# Editing a nanobody against an N-acetyltransferase domain-containing protein

Target, an N-acetyltransferase domain-containing protein from Hyphomicrobiales: MTKILETERLTLRTFKAADAPLVAEYVGNWNVCSMLSRVPYPYTREMADQWIAGHAASPDITCAIDFEDAFVGCIGQDQEFGYWLAEPFWGKGIMTEAARAFVSFLFEEKGMHDLASGYKKDNTASGAVLQKCGFEVAGEGTLFCLAQDKQIERWEVTTNRHIWEKVRKDW

Starting nanobody, numbered sequentially along the chain: QVQLVESGGGLVQPGRSLRLSCAASGYRISNNYLAWYRQAPGKQRELVASIYLTVFTTYADSVKGRFTISRDNGKNTVYLQMNSLKPEDTAVYYCNVDARRYWGQGTQVTVSS

Modelled complex:
């Protein structure tokens, strides 16, 4: 386990094997899982174990989020900027705090020039987080949601270093 | 730019086997949900097999016991082993990554009785 960055209330770190029970619990919650497109449902402990074990060999950046020493969520960058937060911790500004710090890390430390993401159109909370990080609607699309077993409509959003430099002045 | 290139299709007799490969570039397949779909002429594209991580697989009822999906993350490649092929398996087979987001151009499999 390696700390990657810290904020006022949060630590972003690499995952550890001990996180697997809570990953399975948090992602296995329908209210969380159904808002993710790439994650099968039901989500099992064995899936969480293997998902975490695969991070060491991956060049993707995947962080666990700790709030007050409790593991509460995930934020990462592979082909897209993505995240999830355990349901009991919604509505506390945690994801916005994590996302702003992680976006800054991606542009400053990892040399990224552009970021892309998307959110299910009825997931306005996720849209608000992305907007607060400087993401702007670039289009719309559909994506097959594995958990819901159906096509969903989503907003496609992007940001870039130029936008980030302007918006972060207010963070 | 993401590219998915399928290979291994062809014309075969019923009962024979084929192995399809899908090599990805510009996209790392590790940790992602991967799938093979197929489309026969005049029909909708249908899921054939999927894999999450390395061992969590799903198969269409029509192919269970005959087809096996697998992946090699080091080669950034997904495979479909197709055994005991039937004329009903005739279709264009498509590799898919990122839950229907990225598609290959397809490889034709023809099983001729």
């Amino acid at each position: 386990m390696t700390k990657i960055l810290e904020t006022e209330r949060l630590t972003l770190r690499t995952f550890k094997a001990a996180d697997a029970p809570l990953v399975a619990e948090y992602v296995g919650n329908w209210n969380v899982c159904s808002m993710l497109s790439r994650v099968p449902y039901p989500y099992t402990r064995e899936m969480a174990d293997q998902w975490i074990a695969g991070h060491a060999a991956s060049p993707d950046i995947t962080c666990a989020i700790d709030f007050e020493d409790a593991f509460v969520g995930c934020i990462g960058q592979d082909q897209e900027f993505g995240y999830w937060l355990a349901e009991p911790f919604w509505g506390k500004g945690i994801m916005t705090e994590a996302a702003r710090a992680f976006v800054s890390f991606l542009f400053e430390e990892k040399g990224m020039h552009d970021l892309a993401s998307g959110y299910k159109k009825d997931n306005t909370a996720s849209g608000a987080v992305l907007q607060k990080c400087g993401f702007e609607v670039a289009g719309e699309g559909t994506l097959f949601c594995l958990a819901q077993d159906k096509q969903i409509e989503r907003w496609e959003v992007t940001t870039n270093r130029h936008i980030w430099e302007k918006v972060r002045k207010d963070w | 730019q993401v590219q998915l290139v399928e290979s291994g299709g062809g014309l075969v007799q019923p009962g024979r086997s084929l192995r399809l490969s899908c090599a990805a570039s510009g996209y790392r397949i590790s940790n992602n949900y991967l799938a093979w779909y197929r489309q026969a002429p005049g029909k909708q594209r249908e899921l054939v097999a999927s894999i999450y991580l390395t061992v969590f697989t799903t198969y269409a009822d029509s192919v269970k016991g005959r087809f096996t999906i697998s992946r090699d993350n080091g080669k950034n490649t997904v495979y479909l082993q197709m055994n005991s092929l039937k004329p009903e398996d005739t279709a264009v087979y498509y590799c898919n990554v990122d839950a229907r987001r990225y598609w290959g151009q397809g490889t034709q499999v023809t099983v001729s009785s």

All structures and outcomes here are computed predictions, not measurements.

## Trial 1: T54N+R100Q

The interface after T54N+R100Q is predicted to be about as stable as in the starting design. In the binder's CDR2, Asn54 loses the hydrogen bond Thr54 makes to target Gln50. In CDR3, Gln100 keeps the arginine's contact with target Phe144 and adds a hydrogen bond to Gln151. Gain and loss may cancel, and neither edit is kept.

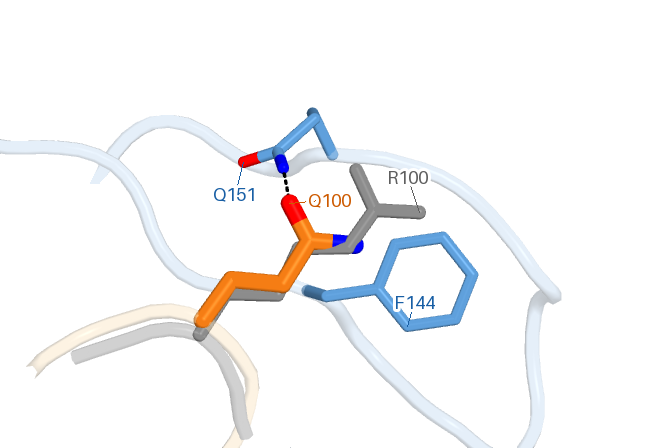
R100Q beside target Phe144 and Gln151, with the old side chain gray, the new one orange and target residues blue. The close-ups each come from a single predicted structure, whose polar contacts are dashed; a bond that most other predictions lack is treated as absent in the text.

## Trial 2: F56N

The F56N variant is expected to bind about as strongly as the starting design. Binder Phe56 lies against target Glu46, Met47 and Gln50, whereas the smaller asparagine reaches only Met47. Binder Tyr52 also loses its hydrogen bond to target Tyr43, but binder Val55 picks up Glu46 and Gln50, perhaps compensating. The edit is not kept.

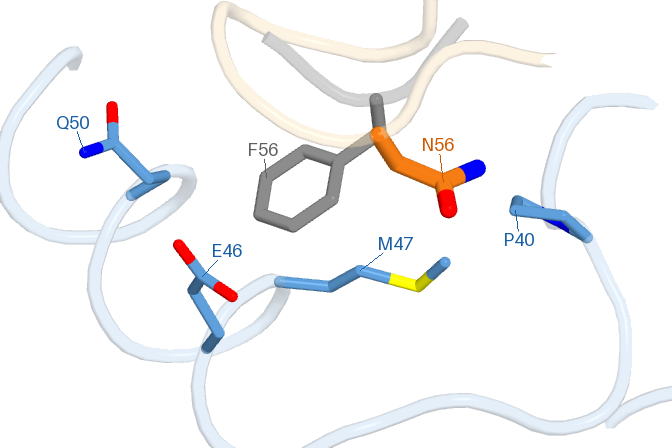
F56N with target Pro40, Glu46, Met47 and Gln50.

## Trial 3: F56L+R100L

In the F56L+R100L variant, the predicted interaction is weakened. The edits remove the binder's ring beside target Met47 and its arginine beside target Phe144. The variant cannot be placed reliably on the target, so contacts do not reveal which leucine matters.

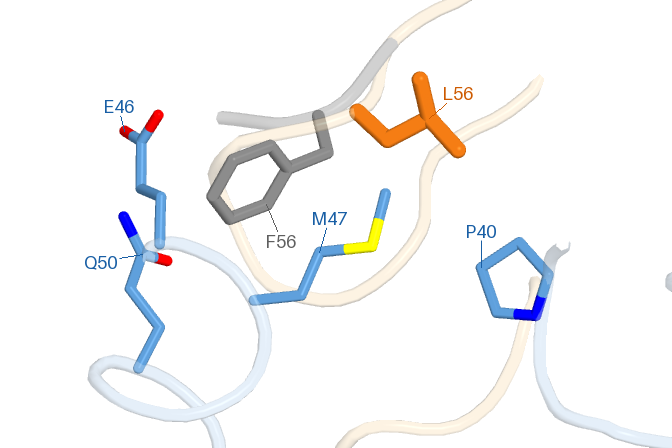
F56L with target Pro40, Glu46, Met47 and Gln50.

## Trial 4: Y52I

The modelled interface after Y52I is less stable. Binder Tyr52, in CDR2, rests against target Pro40, Tyr43 and Met47 and hydrogen-bonds to Tyr43. Isoleucine offers neither a flat ring nor a hydroxyl, which may explain why no dependable binding arrangement emerges.

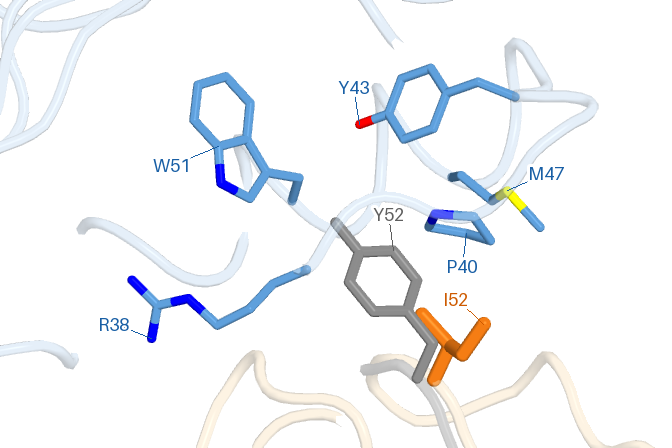
Y52I with target Arg38, Pro40, Tyr43, Met47 and Trp51.

## Trial 5: L53R+R100S

The L53R+R100S variant is predicted to bind less strongly than the starting design, and its position is uncertain. Binder Leu53 sits against Met47, Gln50 and Trp51 of a target helix, a largely nonpolar surface that probably suits arginine poorly. Serine also shortens the side chain facing target Phe144, so either edit could contribute.

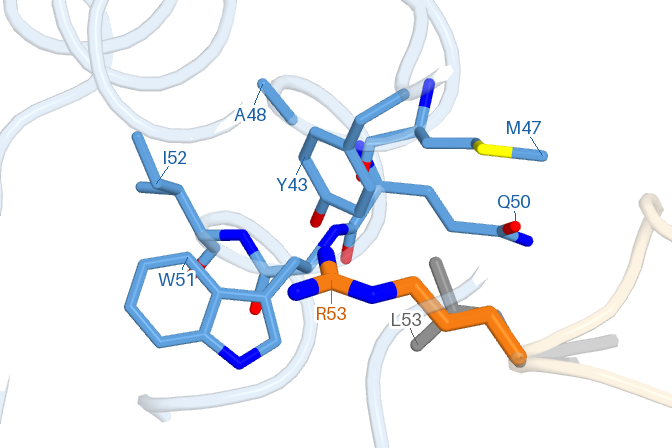
L53R, overlaid on the earlier design's pose, near target Met47, Gln50 and Trp51.

## Trial 6: Y52D

With Y52D, the computed interaction is weakened, and the model settles on no clear complex. Aspartate replaces the binder's ring with a short, charged group. It probably covers little of target Pro40 and Met47 and is costly to withdraw from water.

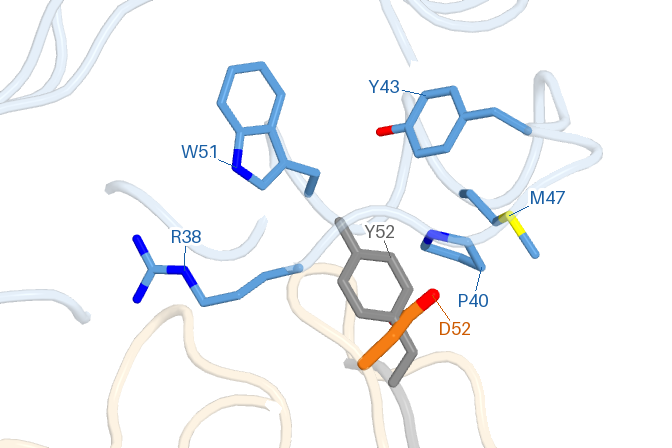
Y52D with target Arg38, Pro40, Tyr43, Met47 and Trp51.

## Trial 7: Y27R+Y52L

The interface after Y27R+Y52L is predicted to be less stable. The binder gives up Tyr27, which touches target Gln79 from CDR1, along with the ring and hydroxyl of Tyr52. No trustworthy placement results. The outcome echoes the earlier changes at position 52, though the edits cannot be separated.

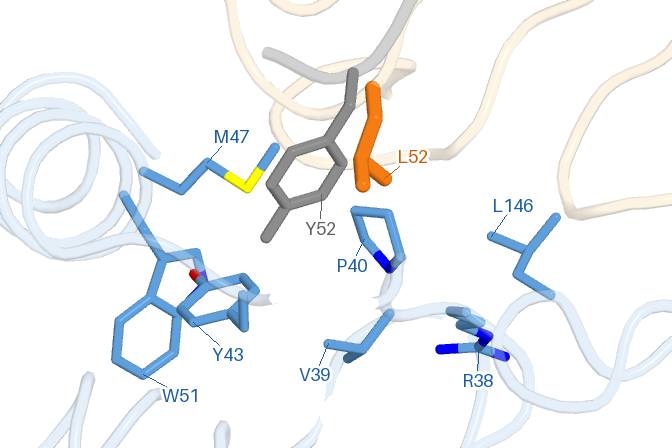
Y52L, overlaid on the earlier design's pose, near target Pro40, Tyr43 and Met47.

## Trial 8: A99V+R100Q

The A99V+R100Q variant is expected to bind more strongly than the starting design. Binder Ala99 only grazes the target, while Val99 fits against target Arg38, Phe144 and Leu146 and forms a backbone-to-backbone hydrogen bond with Phe144. Binder Gln100 again touches Phe144 and bonds to Gln151. Valine's extra methyl groups plausibly fill unused space, but neither edit is tested alone. Both enter the best design so far.

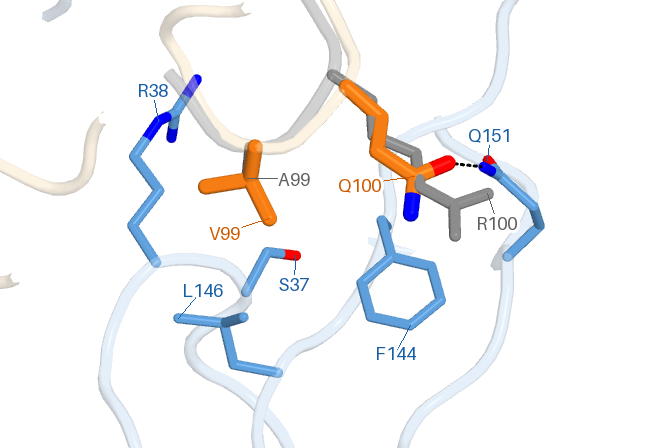
A99V+R100Q with target Ser37, Arg38, Phe144, Leu146 and Gln151.

## Trial 9: Y52W

In the Y52W variant, the predicted interaction is greatly weakened, with no credible docking arrangement. Tryptophan is aromatic but bulkier than binder Tyr52, and it lacks the hydroxyl for bonding to target Tyr43. The site appears to need tyrosine's particular shape and polarity.

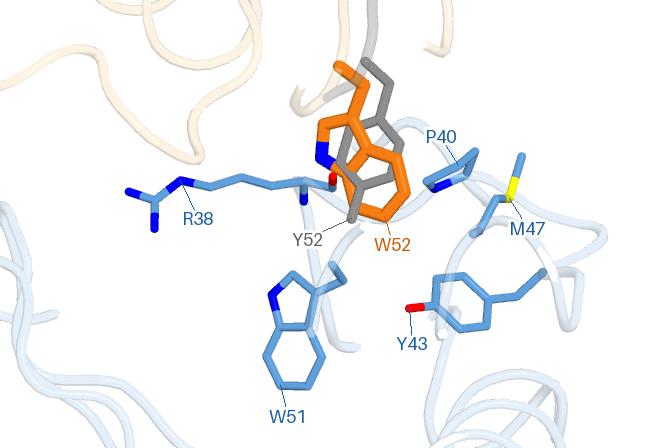
Y52W with target Arg38, Pro40, Tyr43, Met47 and Trp51.

## Trial 10: Y27S

The computed interface after Y27S is less stable. Serine scarcely reaches target Gln79, where the binder's tyrosine rests. Hydrogen bonds from binder Tyr52 to target Tyr43 and from binder Thr54 to target Gln50 also disappear, suggesting that the CDR1 ring helps seat the whole nanobody.

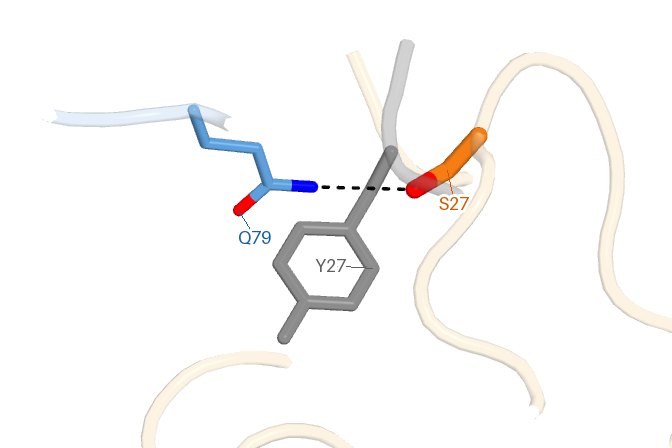
Y27S beside target Gln79.

## Trial 11: N32K

The N32K variant is predicted to bind more strongly than the best design so far. Binder Asn32, in CDR1, only brushes target Asp78, whereas the longer, positive lysine forms salt bridges with both Asp60 and Asp78. Binder Arg101 also trades a salt bridge with target Glu156 for one with Asp78. Matching these acidic loops probably outweighs a new close approach between binder Asp98 and target Asp78. Lys32 is carried forward.

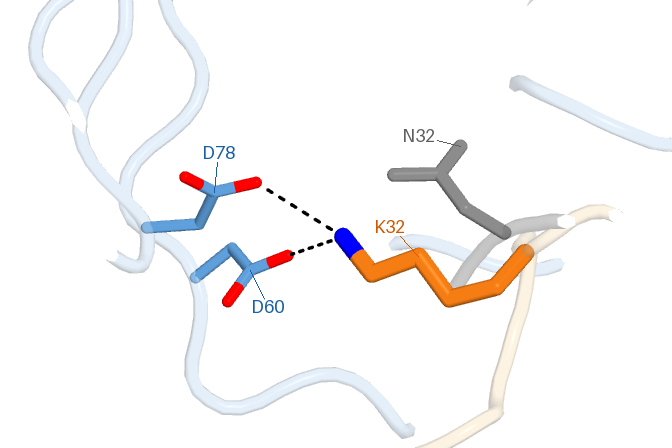
N32K with target Asp60 and Asp78.

## Trial 12: S30I

With S30I, the modelled interaction is strengthened. Binder Ser30 makes only a glancing contact with target Ala57, but isoleucine lies across Gly54, Ala57 and Ser58 at the end of a helix. These small residues presumably leave room for a branched nonpolar side chain. Ile30 joins the best design so far.

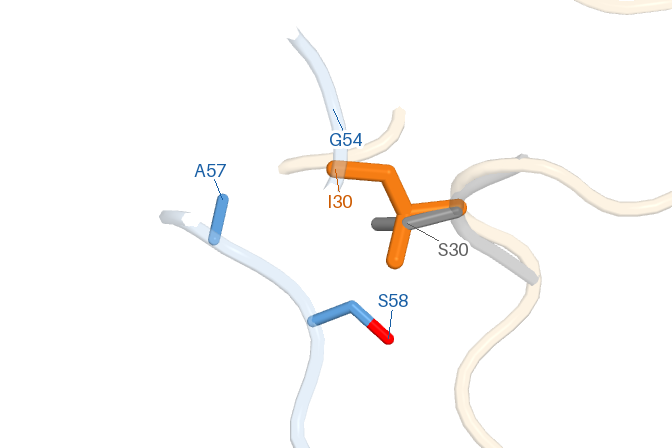
S30I with target Gly54, Ala57 and Ser58.

## Trial 13: T54E

The interface after T54E is predicted to be about as stable as before. Binder Glu54 loses threonine's side-chain hydrogen bond to target Gln50 but keeps the backbone bond and the packing. The hydroxyl therefore seems dispensable. The edit is not adopted here.

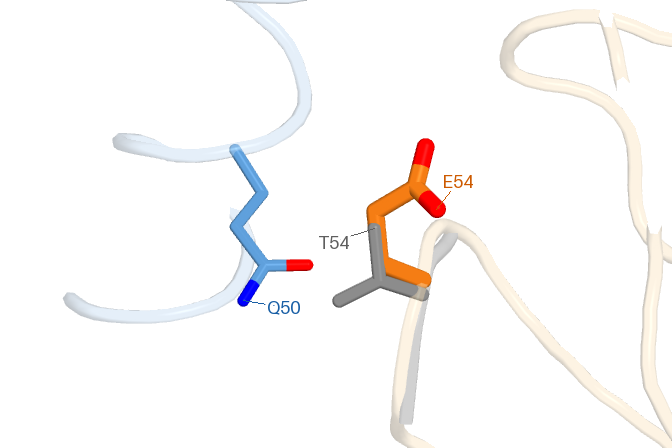
T54E beside target Gln50.

## Trial 14: T54E+F56L

The T54E+F56L variant is expected to bind more strongly than the best design so far. Binder Glu54 keeps only its backbone bond to target Gln50. Binder Leu56 touches target Pro40 and Met47 in place of the phenylalanine's Glu46 and Met47, and binder Val55 gains contact with Met47.

Since T54E alone changes little, the gain likely comes from leucine fitting this nonpolar patch, alone or in concert with Glu54. The opposite result in trial 3 may reflect R100L or the different background. Both edits are carried forward.

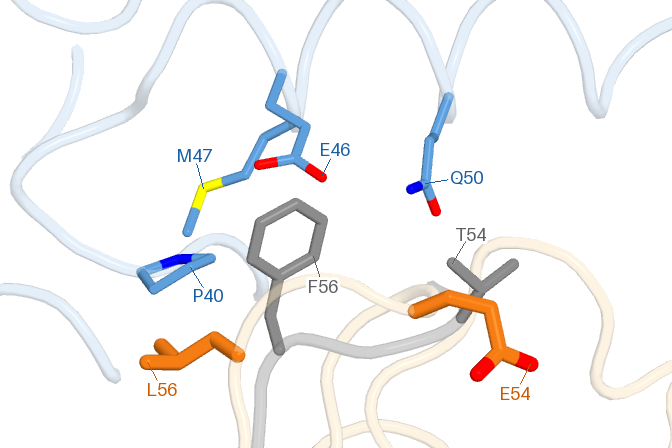
T54E+F56L with target Pro40, Glu46, Met47 and Gln50.

## Trial 15: Y52M+Q100K

In the Y52M+Q100K variant, the computed interaction is sharply weakened, and the binder's placement is unresolved. The edits remove the binder tyrosine bonded to target Tyr43 and the glutamine bonded to target Gln151. Flexible methionine probably cannot stand in for the ring, although the lysine may contribute too.

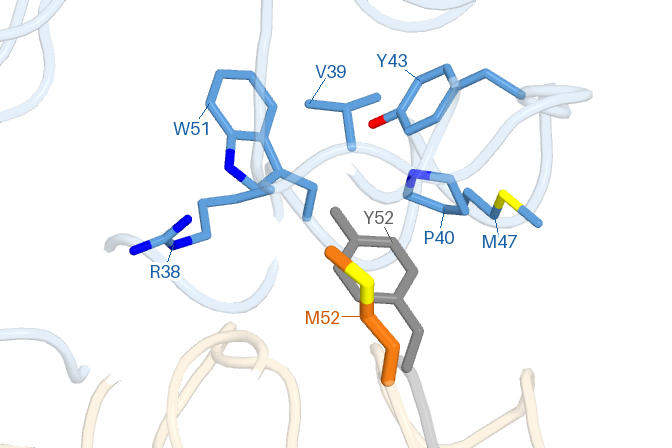
Y52M near target Pro40, Tyr43, Met47 and Trp51.

## Trial 16: Y27K+V99G

The predicted interface after Y27K+V99G is much less stable. Binder Lys27 gains a salt bridge with target Asp78 but gives up the tyrosine's contact with Gln79. Binder Gly99 hardly meets target Phe144 and loses valine's contacts with Arg38 and Leu146. The new charge pair apparently cannot repay the packing lost at the two sites.

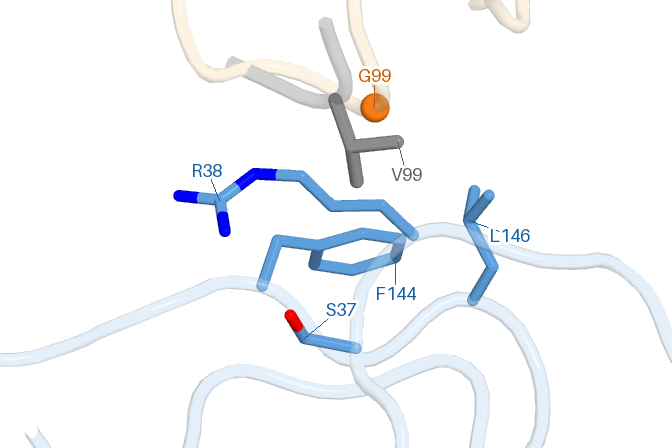
V99G with target Ser37, Arg38, Phe144 and Leu146.

## Trial 17: Y27S+L56D

The Y27S+L56D variant is predicted to bind far less strongly than the best design so far, and it yields no reliable complex. Y27S, already unfavorable alone, removes the binder's ring from target Gln79. Binder Asp56 may add to the loss by bringing a charge to the nonpolar patch of target Pro40 and Met47.

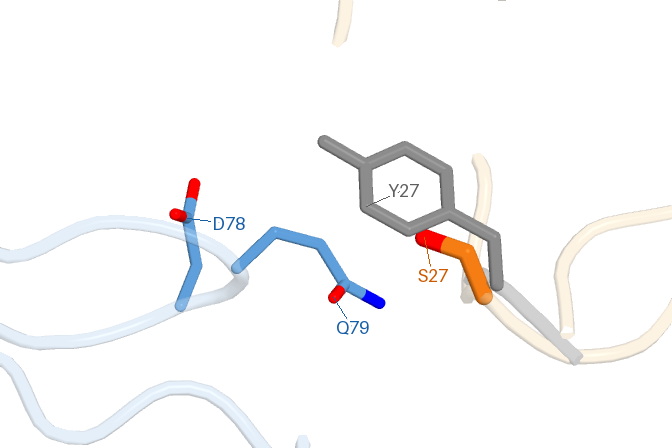
Y27S, overlaid on the earlier design's pose, with target Asp78 and Gln79.

## The resulting design

The overall best design comes from trial 14 and carries S30I+N32K+T54E+F56L+A99V+R100Q. It has a confidently modelled interface and is predicted to bind far more strongly than the starting nanobody.

Final sequence: QVQLVESGGGLVQPGRSLRLSCAASGYRIINKYLAWYRQAPGKQRELVASIYLEVLTTYADSVKGRFTISRDNGKNTVYLQMNSLKPEDTAVYYCNVDVQRYWGQGTQVTVSS

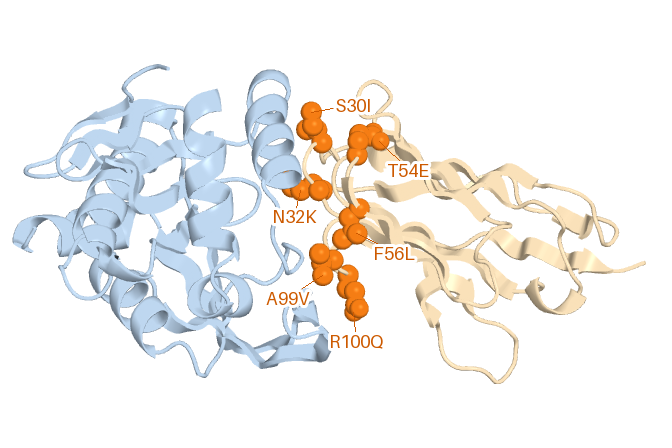
The final complex, with the target pale blue, the binder pale orange and side chains that differ from the start as orange spheres.

## What this target wants from a binder

In CDR2, the predictions favor tyrosine at binder position 52, against target Pro40, Tyr43 and Met47; every variant replacing it fares worse. Leucines at binder positions 53 and 56 cover the neighboring nonpolar surface. Binder position 54 is more tolerant, holding target Gln50 through its backbone.

In CDR1, they favor tyrosine at 27 against target Gln79, a branched nonpolar residue at 30 over target Gly54, Ala57 and Ser58, and lysine at 32 near the acidic loops. Of the lysine's salt bridges, the one to target Asp60 persists in the final model.

In CDR3, they favor valine at 99 paired with glutamine at 100, together covering target Arg38, Phe144 and Leu146 and bonding to Gln151. Binder Asp98 supplies a salt bridge to Arg38, though it is never varied.

The predictions discourage replacing either binder Tyr27 or Tyr52. More tentatively, because the evidence comes from paired edits, they discourage shrinking binder position 99 or placing a charge at 53 or 56.